Side-chain replacements in a minibinder designed against indolepyruvate ferredoxin oxidoreductase

The target was indolepyruvate ferredoxin oxidoreductase from Candidatus Bathyarchaeota archaeon.

Target sequence: MIEVRGKKKTLDLMIAGVGGQGNVSASRIVGTALIEAGYKVSIGETFGMSQRGGAVVSHIRASKELPPPPLIPPMGADIVVGLEPMETLRTVLHYLTPGGTVITSVRPITPPEVNLGQAKYPKVEELLEAMRKLASKVISFDVYELAARAGSLQSANMVILGALSATGKIPCDEELLKKTIAERWPRAKEVNLKAFELGRDEALKQLKGE

Starting binder sequence: RKYKVLIMPPPNVDDPEEAEELAEEANDLEEVDDEELDDVWDLYDELADRLADLLDDDDDDDDGEYHLFLFIYPV

Structure prediction before any mutation:
Amino acid sequence: MIEVRGKKKTLDLMIAGVGGQGNVSASRIVGTALIEAGYKVSIGETFGMSQRGGAVVSHIRASKELPPPPLIPPMGADIVVGLEPMETLRTVLHYLTPGGTVITSVRPITPPEVNLGQAKYPKVEELLEAMRKLASKVISFDVYELAARAGSLQSANMVILGALSATGKIPCDEELLKKTIAERWPRAKEVNLKAFELGRDEALKQLKGE
Amino acid sequence: RKYKVLIMPPPNVDDPEEAEELAEEANDLEEVDDEELDDVWDLYDELADRLADLLDDDDDDDDGEYHLFLFIYPV
């Protein structure tokens, strides 16, 4: 009999961002792949209070045994992935388990009150330093730069999924994620798979200390 | 293959114990096949887009949070 580790058989993943960044599409890809891998999946989307580009936070929970509740409790997320650095830190502060993993874009998407001069956006270096105090690993890079290199800024969410896959913390094969992406957007699969690969390669570099 | 599925548009559920009760109600989910599951995902995406459009409104008044839940269990 193969001894299973005593760890909980639940994946608890957060995807943080603002409206228009493709959070829900990323949730669908991860959820679809996990269902294909035999998991029970619950997804909770929270659309934030600020209507001027407000927060969108996805909770993705997967379990082989019991149906997971849709919302991750405070300090319960194994991984926080963020397409916007301030929203990443907000999610990390509330939801990341001590010593968890963070993947974040470093390109701000400034909210309207900042654009109107009514508030300040913090220096991204300060946001990253705060994340490093709470996480055992912070993978950070300009996700949109890689999306542009892949051919579309709208593939930023696929870049971050590639980085997520590189961590090995999603309990399904990378090939299954790629297949799911290709089947979902057959006309855009070349750009989306390139975006995924660029994100994966960047995260692998940072995981090795490069 | 068959799946039990449920989509739950708002109400605001920010209590983890309440979320667990909703998951337990998943035993009453309608069963769907692979093709119907794609329809469930498409509906979920459409609801999410509508909620995102409401929050992308140029109105400065903040009316709170919206939650959208999806439960999918292979049978």
């Amino acid at each position: 009999m193969i001894e299973v580790r005593g760890k909980k058989k639940t994946l608890d993943l957060m995807i943080a961002g603002v409206g228009g960044q493709g959070n829900v599409s990323a949730s669908r890809i991860v959820g679809t792949a996990l269902i294909e891998a035999g998991y029970k999946v619950s997804i909770g989307e929270t659309f934030g209070m600020s209507q001027r580009g407000g927060a969108v936070v996805s909770h993705i929970r997967a379990s082989k045994e019991l149906p997971p509740p849709p919302l991750i409790p405070p300090m319960g997320a194994d991984i926080v992935v963020g397409l916007e650095p301030m929203e990443t830190l907000r999610t990390v502060l509330h939801y990341l388990t001590p010593g968890g993993t963070v993947i974040t874009s470093v390109r701000p998407i400034t909210p309207p009150e900042v654009n109107l001069g009514q508030a300040k956006y913090p220096k991204v270096e300060e946001l990253l330093e705060a994340m490093r105090k709470l996480a055992s690993k912070v993978i950070s890079f300009d996700v949109y730069e890689l999306a542009a290199r892949a051919g579309s800024l709208q593939s930023a969410n696929m870049v971050i999924l590639g980085a997520l896959s590189a961590t090995g913390k999603i309990p399904c094969d990378e090939e299954l994620l790629k297949k799911t992406i290709a089947e979902r957007w057959p006309r855009a699969k070349e750009v989306n798979l390139k975006a995924f690969e660029l994100g994966r390669d960047e995260a692998l570099k940072q995981l090795k200390g490069e | 293959r068959k799946y039990k599925v449920l989509i739950m548009p708002p109400p605001n559920v920010d209590d983890p114990e309440e979320a667990e009760e909703l998951a337990e109600e998943a035993n009453d989910l309608e069963e769907v096949d692979d093709e119907e599951l794609d329809d469930v995902w498409d509906l979920y995406d459409e609801l999410a887009d509508r909620l995102a459009d409401l929050l992308d409104d140029d109105d400065d008044d903040d009316d709170g949070e919206y939650h959208l839940f999806l439960f999918i269990y292979p049978v």

All structures and effects on binding were predicted computationally, not measured.

The first variant changed the binder from D to E at position 45 and A to E at position 52, and was predicted to stabilize the complex. Both positions lay in helix 2. Binder E45 kept the salt bridges to target R28 and R184, while E52 stayed against target F47, reached target V56 and hydrogen-bonded to the backbone of target G20. The longer reach of either glutamate may have helped. This variant became the baseline.

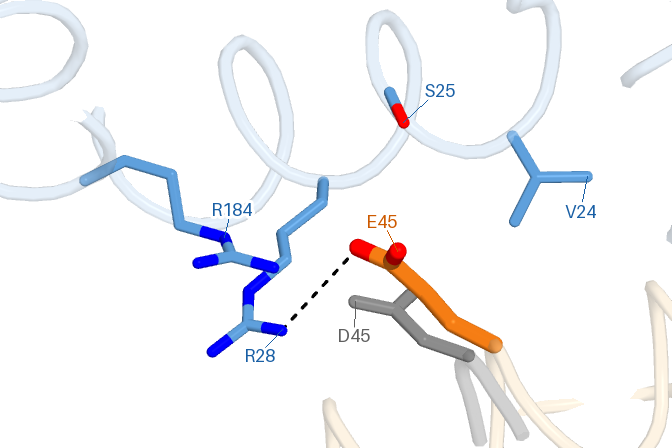
D to E at position 45 (old side chain gray, new orange), with target V24, S25, R28 and R184 in blue. Each close-up shows one of several predicted models, with close polar atoms joined by dashes; some don't hold up in repeat predictions, and the text doesn't count them.

Replacing Y with F at position 44, L with I at position 51 and L with I at position 70 ranked higher. In helix 2, F44 gave up a hydrogen bond to target E45 but still lay against it and target V24, and I51 kept touching target F47. In strand 3, I70 added packing to its backbone hydrogen bond with target I43, plausibly because β-branched side chains suit paired strands. All three replacements were carried forward.

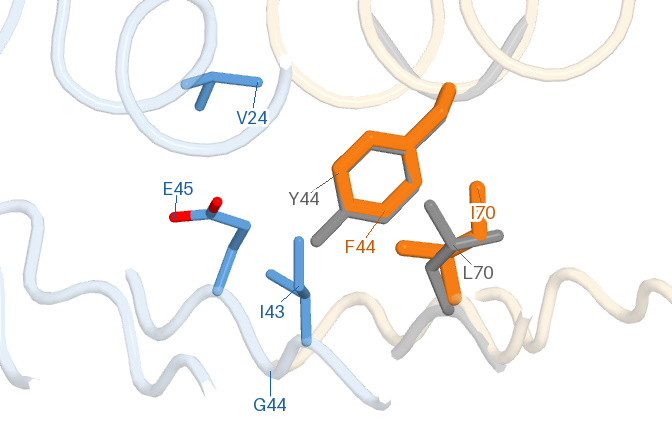
Y to F at position 44 and L to I at position 70, with target V24, I43 and E45.

The combination of W to L at position 41, D to Y at position 42 and F to R at position 69 was computed to be strongly unfavorable. The binder could not be placed reliably. In the baseline, W41 rested on target R28, G31 and I43 and hydrogen-bonded to target T32, D42 paired with target R28, and F69 covered target G44, P70 and L71. Losing aromatic packing together with a salt bridge was a likely cause.

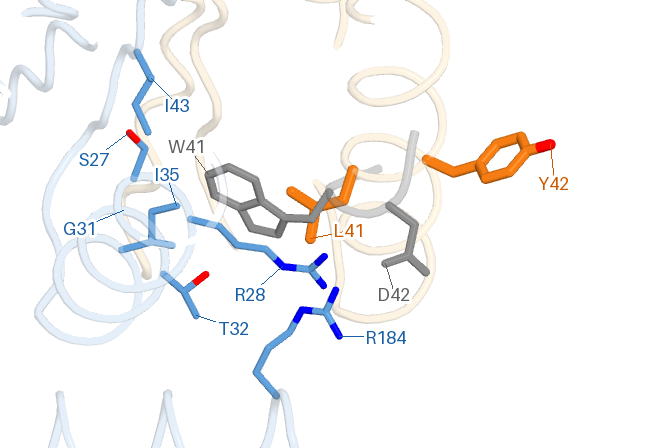
W to L at position 41 and D to Y at position 42, overlaid on the baseline pose near target R28, T32 and I43.

A variant with W to S at position 41, D to L at position 42 and Y to L at position 66 ranked far lower. No dependable binding arrangement emerged. Serine could hardly fill the tryptophan's space, leucine could not pair with target R28, and Y66 had supplied a ring against target F47. The repeated loss pointed to positions 41 and 42 without isolating either.

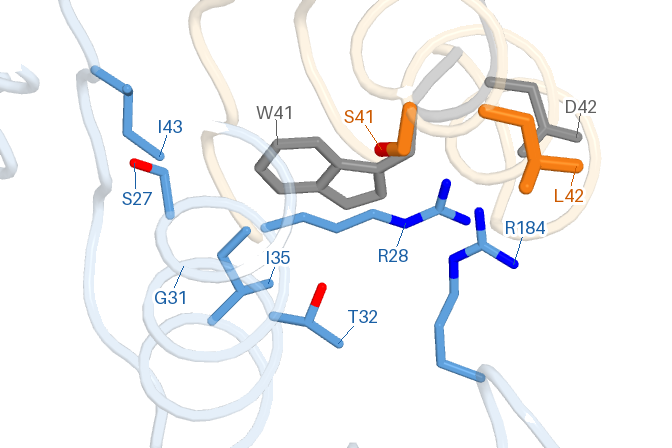
W to S at position 41 and D to L at position 42, overlaid on the baseline pose near target R28, G31 and T32.

With Y to F at position 3, E to D at position 45 and L to A at position 68, the design was expected to be a weaker binder. F3 still met target I35, and A68 kept its backbone bond to target E45. The shorter D45 held target R28 but lost target R184 and S25, suggesting that the acid's reach mattered, although aspartate had reached both arginines in the starting design.

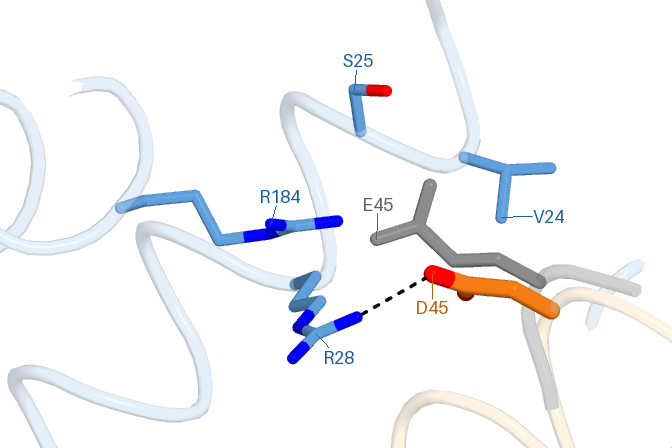
E to D at position 45, with target S25, R28 and R184.

Changing A to M at position 19, E to W at position 65 and I to N at position 72 was predicted to destabilize the complex greatly. M19 retained target L71 but not P70, and loop residue W65 lay along target F47, G48 and M49. Polar N72 kept the backbone bond to target V41, but the binder shifted, and both positions 72 and 3 lost target I35. Disrupting this nonpolar cluster may have contributed.

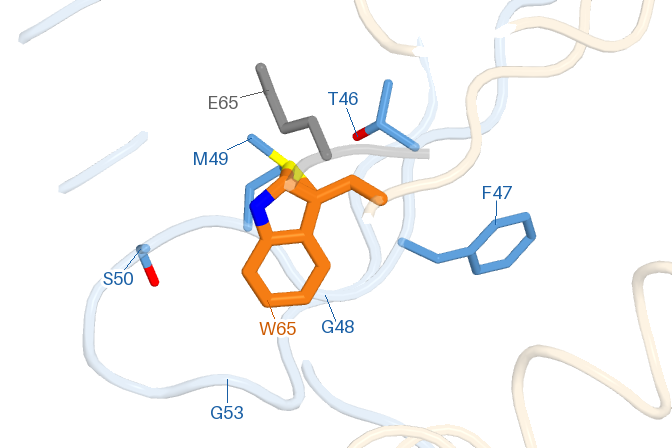
E to W at position 65, with target T46, F47, G48 and M49.

The pair R to K at position 1 and F to V at position 44 was computed to be unfavorable. K1 lacked the arginine's salt bridge to target E36. V44 only grazed target V24, where phenylalanine had packed against target V24 and E45. Both side chains appeared too short for their sites.

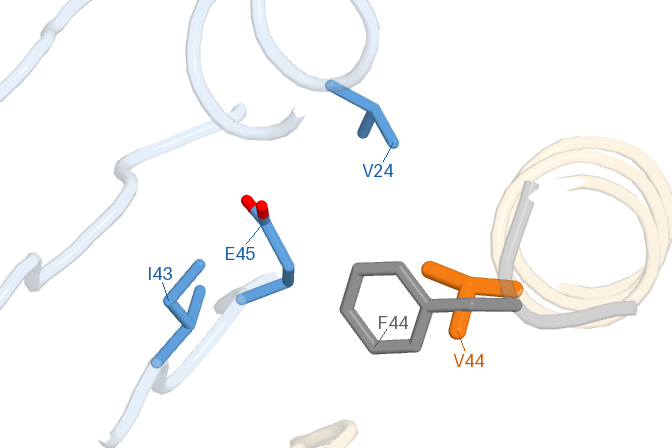
F to V at position 44, with target V24, I43 and E45.

In strand 3, F to V at position 69, I to T at position 70 and F to G at position 71 together ranked lower. V69 kept target P70 but lost G44 and L71, T70 held target I43 only through the backbone, and G71 gave up packing against target S42 and P70. Strand pairing evidently benefited from side-chain packing around it.

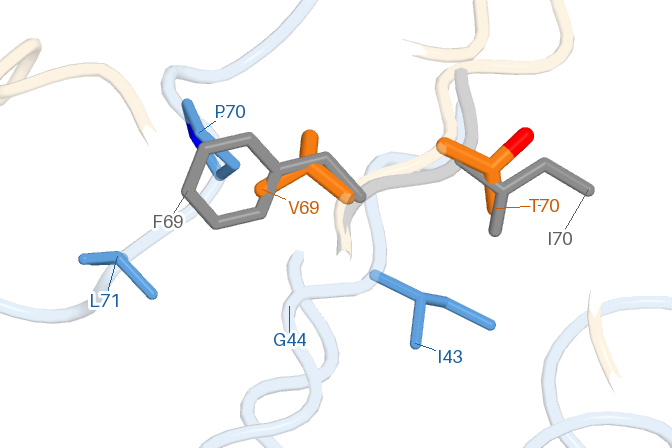
F to V at position 69 and I to T at position 70, with target I43, P70 and L71.

A variant carrying L to A at position 55, G to R at position 64 and F to H at position 71 was expected to be a stronger binder. A55 still touched target F47, while R64, like the glycine, only brushed target F47 and G48. H71 preserved ring packing against target S42 and P70 and hydrogen-bonded to that serine, as binder Y73 ceased to do so. A polar ring may suit this partly polar site, though its effect was not isolated. This variant became the baseline.

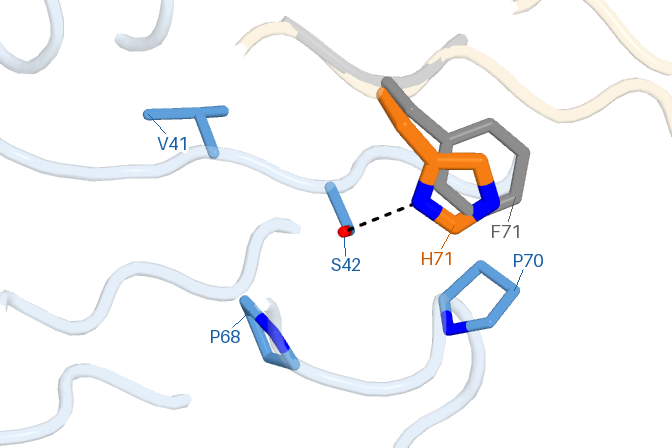
F to H at position 71, with target S42, P68 and P70.

Together, E to Q at position 45, E to M at position 65 and F to Y at position 69 were computed to be highly unfavorable. Y69 kept the phenylalanine's contacts, and position 65 moved from target M49 to G48. Neutral Q45 hydrogen-bonded to target S25 and R28 in place of the salt bridges to target R28 and R184, and binder D38 also lost its bridge to R28. Poorer charge pairing was a plausible explanation.

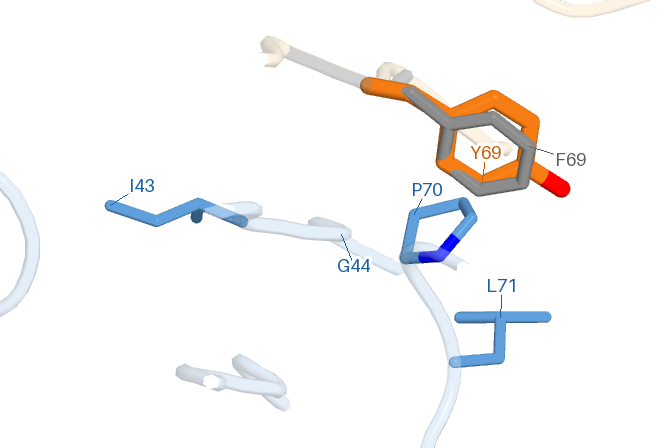
F to Y at position 69, with target G44, P70 and L71.

The replacements D to V at position 38 and E to I at position 65 left the ranking essentially unchanged, and the baseline was retained. I65 still packed against target M49. V38 lost the salt bridge to target R28, which was perhaps dispensable while binder D42 and E45 engaged that arginine.

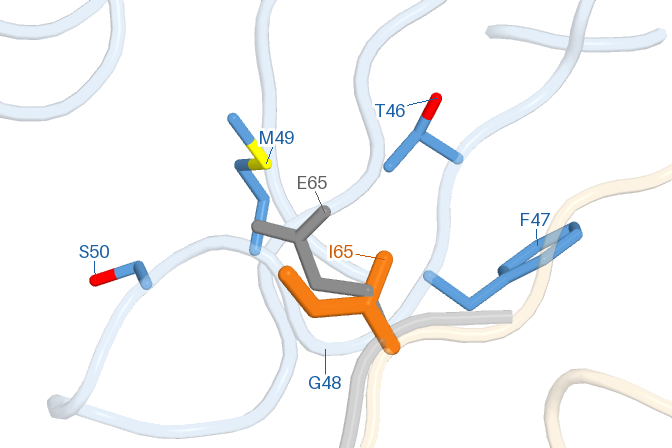
E to I at position 65, with target T46, G48 and M49.

Changing R to L at position 1, L to F at position 68 and I to N at position 70 was predicted to destabilize the complex severely. F68 gained contact with target F47, but L1 lost the salt bridge to target E36, and N70 kept only its backbone bond to target I43. The binder shifted, drawing W41 away from target G31 and T32. Asparagine probably suited the nonpolar site at position 70 poorly.

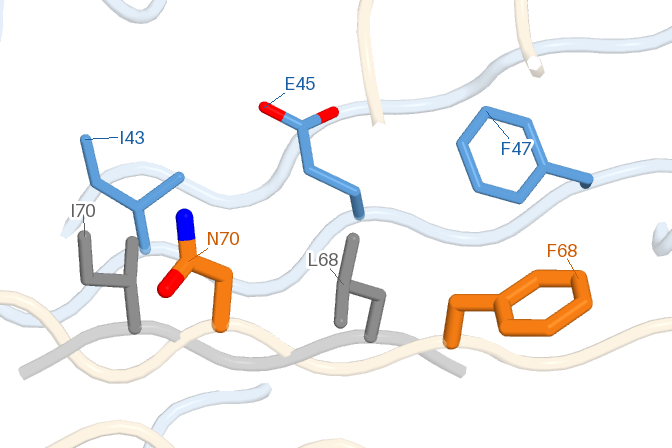
L to F at position 68 and I to N at position 70, with target I43, E45 and F47.

The variant with H to L at position 67 and I to W at position 72 ranked much lower. L67 lost the histidine's hydrogen bond and packing with target T46. W72 kept contact with target I35 and V41, while binder F69 lost target G44 and L71. The missing polar contact, the added bulk or both could have unsettled strand 3.

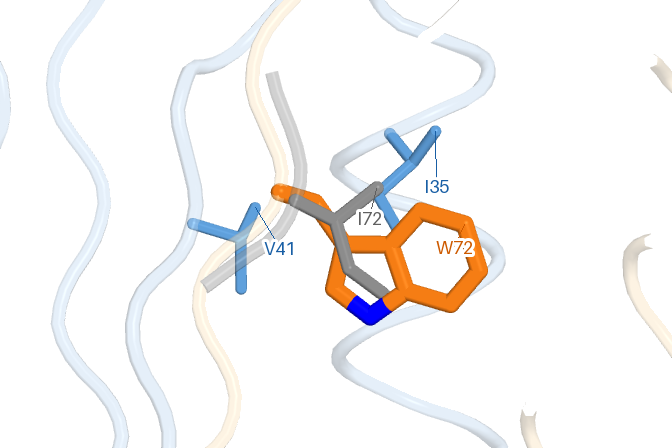
I to W at position 72, with target I35 and V41.

Reverting I to L at position 51, E to A at position 52 and I to L at position 70 was computed to be unfavorable. Positions 51 and 52 still touched target F47, but L70 no longer packed against target I43. This mirrored the second variant and supported a preference for isoleucine there, without separating it from the helix replacements.

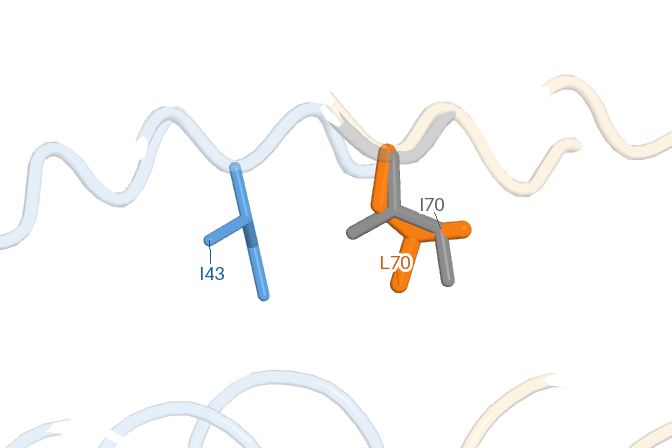
I to L at position 70, with target I43.

With D to E at position 38 and R to G at position 64, the design was expected to be a much weaker binder. E38 kept the salt bridge to target R28, and position 64 remained peripheral, although binder A55 and E65 lost target F47 and M49, respectively. Glycine may have loosened the loop, but the contacts did not explain so large an effect.

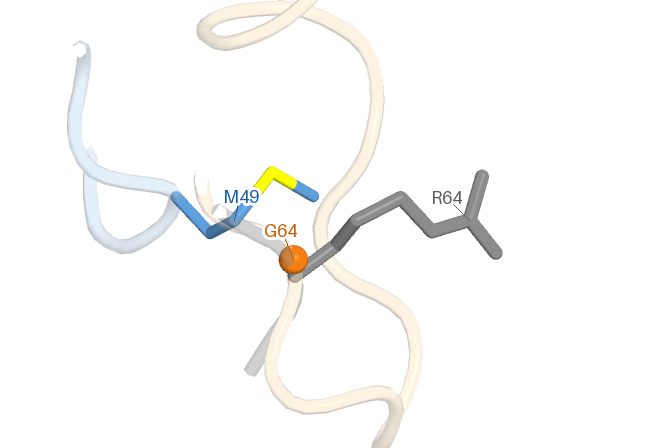
R to G at position 64, with target M49.

A variant combining Y to E at position 3, D to S at position 60 and Y to R at position 73 ranked far lower. Position 60 had no persistent target contact before or after. E3 still touched target I35 but put a charge beside it, while R73 lost target P67 and sat against the like-charged target K40. Either mismatch could have contributed.

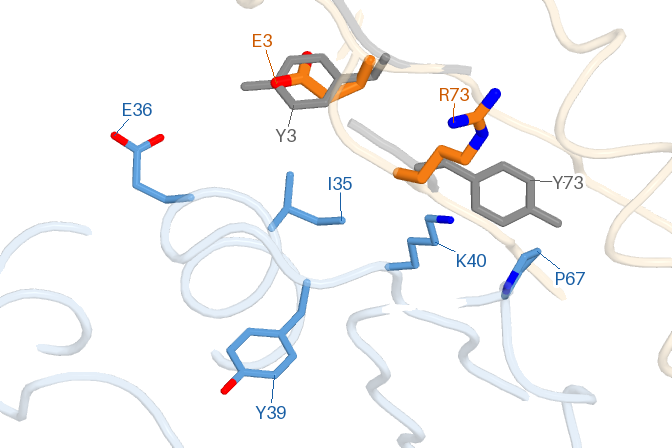
Y to R at position 73 and Y to E at position 3, with target I35, K40 and P67.

The best design was the ninth variant, which ranked far higher than the start and had a confidently predicted interface. Its accumulated replacements were F44, E45, I51, E52, A55, R64, I70 and H71.

Final binder sequence: RKYKVLIMPPPNVDDPEEAEELAEEANDLEEVDDEELDDVWDLFEELADRIEDLADDDDDDDDREYHLFIHIYPV

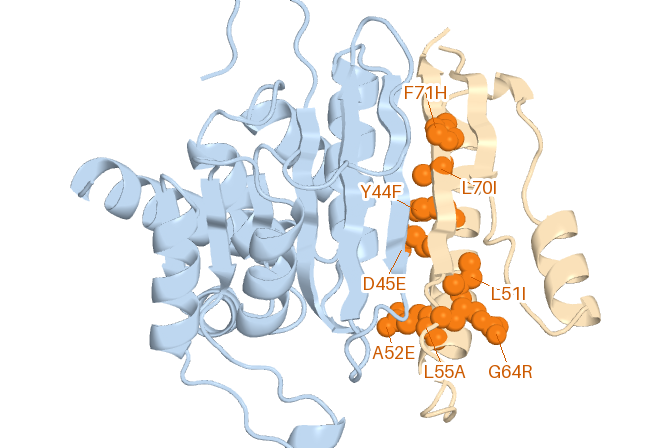
The final complex, with the target pale blue, the binder pale orange and side chains differing from the start as orange spheres.

Overall, the predictions favored a binder strand at positions 66 to 72 paired with the target backbone from V41 to F47. Its preferred side chains were isoleucines at 70 and 72 against target I43 and I35, hydrogen-bonding rings at 67 and 71 beside target T46 and S42, and aromatics at 69 and nearby 73. In helix 2, they favored large aromatics at 41 and 44, and acids at 42 and 45 facing target R28, with glutamate at 45 also reaching target R184. Positions 51, 52 and 55 covered target F47, while binder R1 and Y3 met target E36 and I35. The predictions disfavored shrinking the aromatics, removing the charges at 42 or 45, placing polar residues at 70 or 72, charging positions 3 or 73, and possibly restoring glycine at 64. Because every variant combined replacements, each single-position preference remained an inference.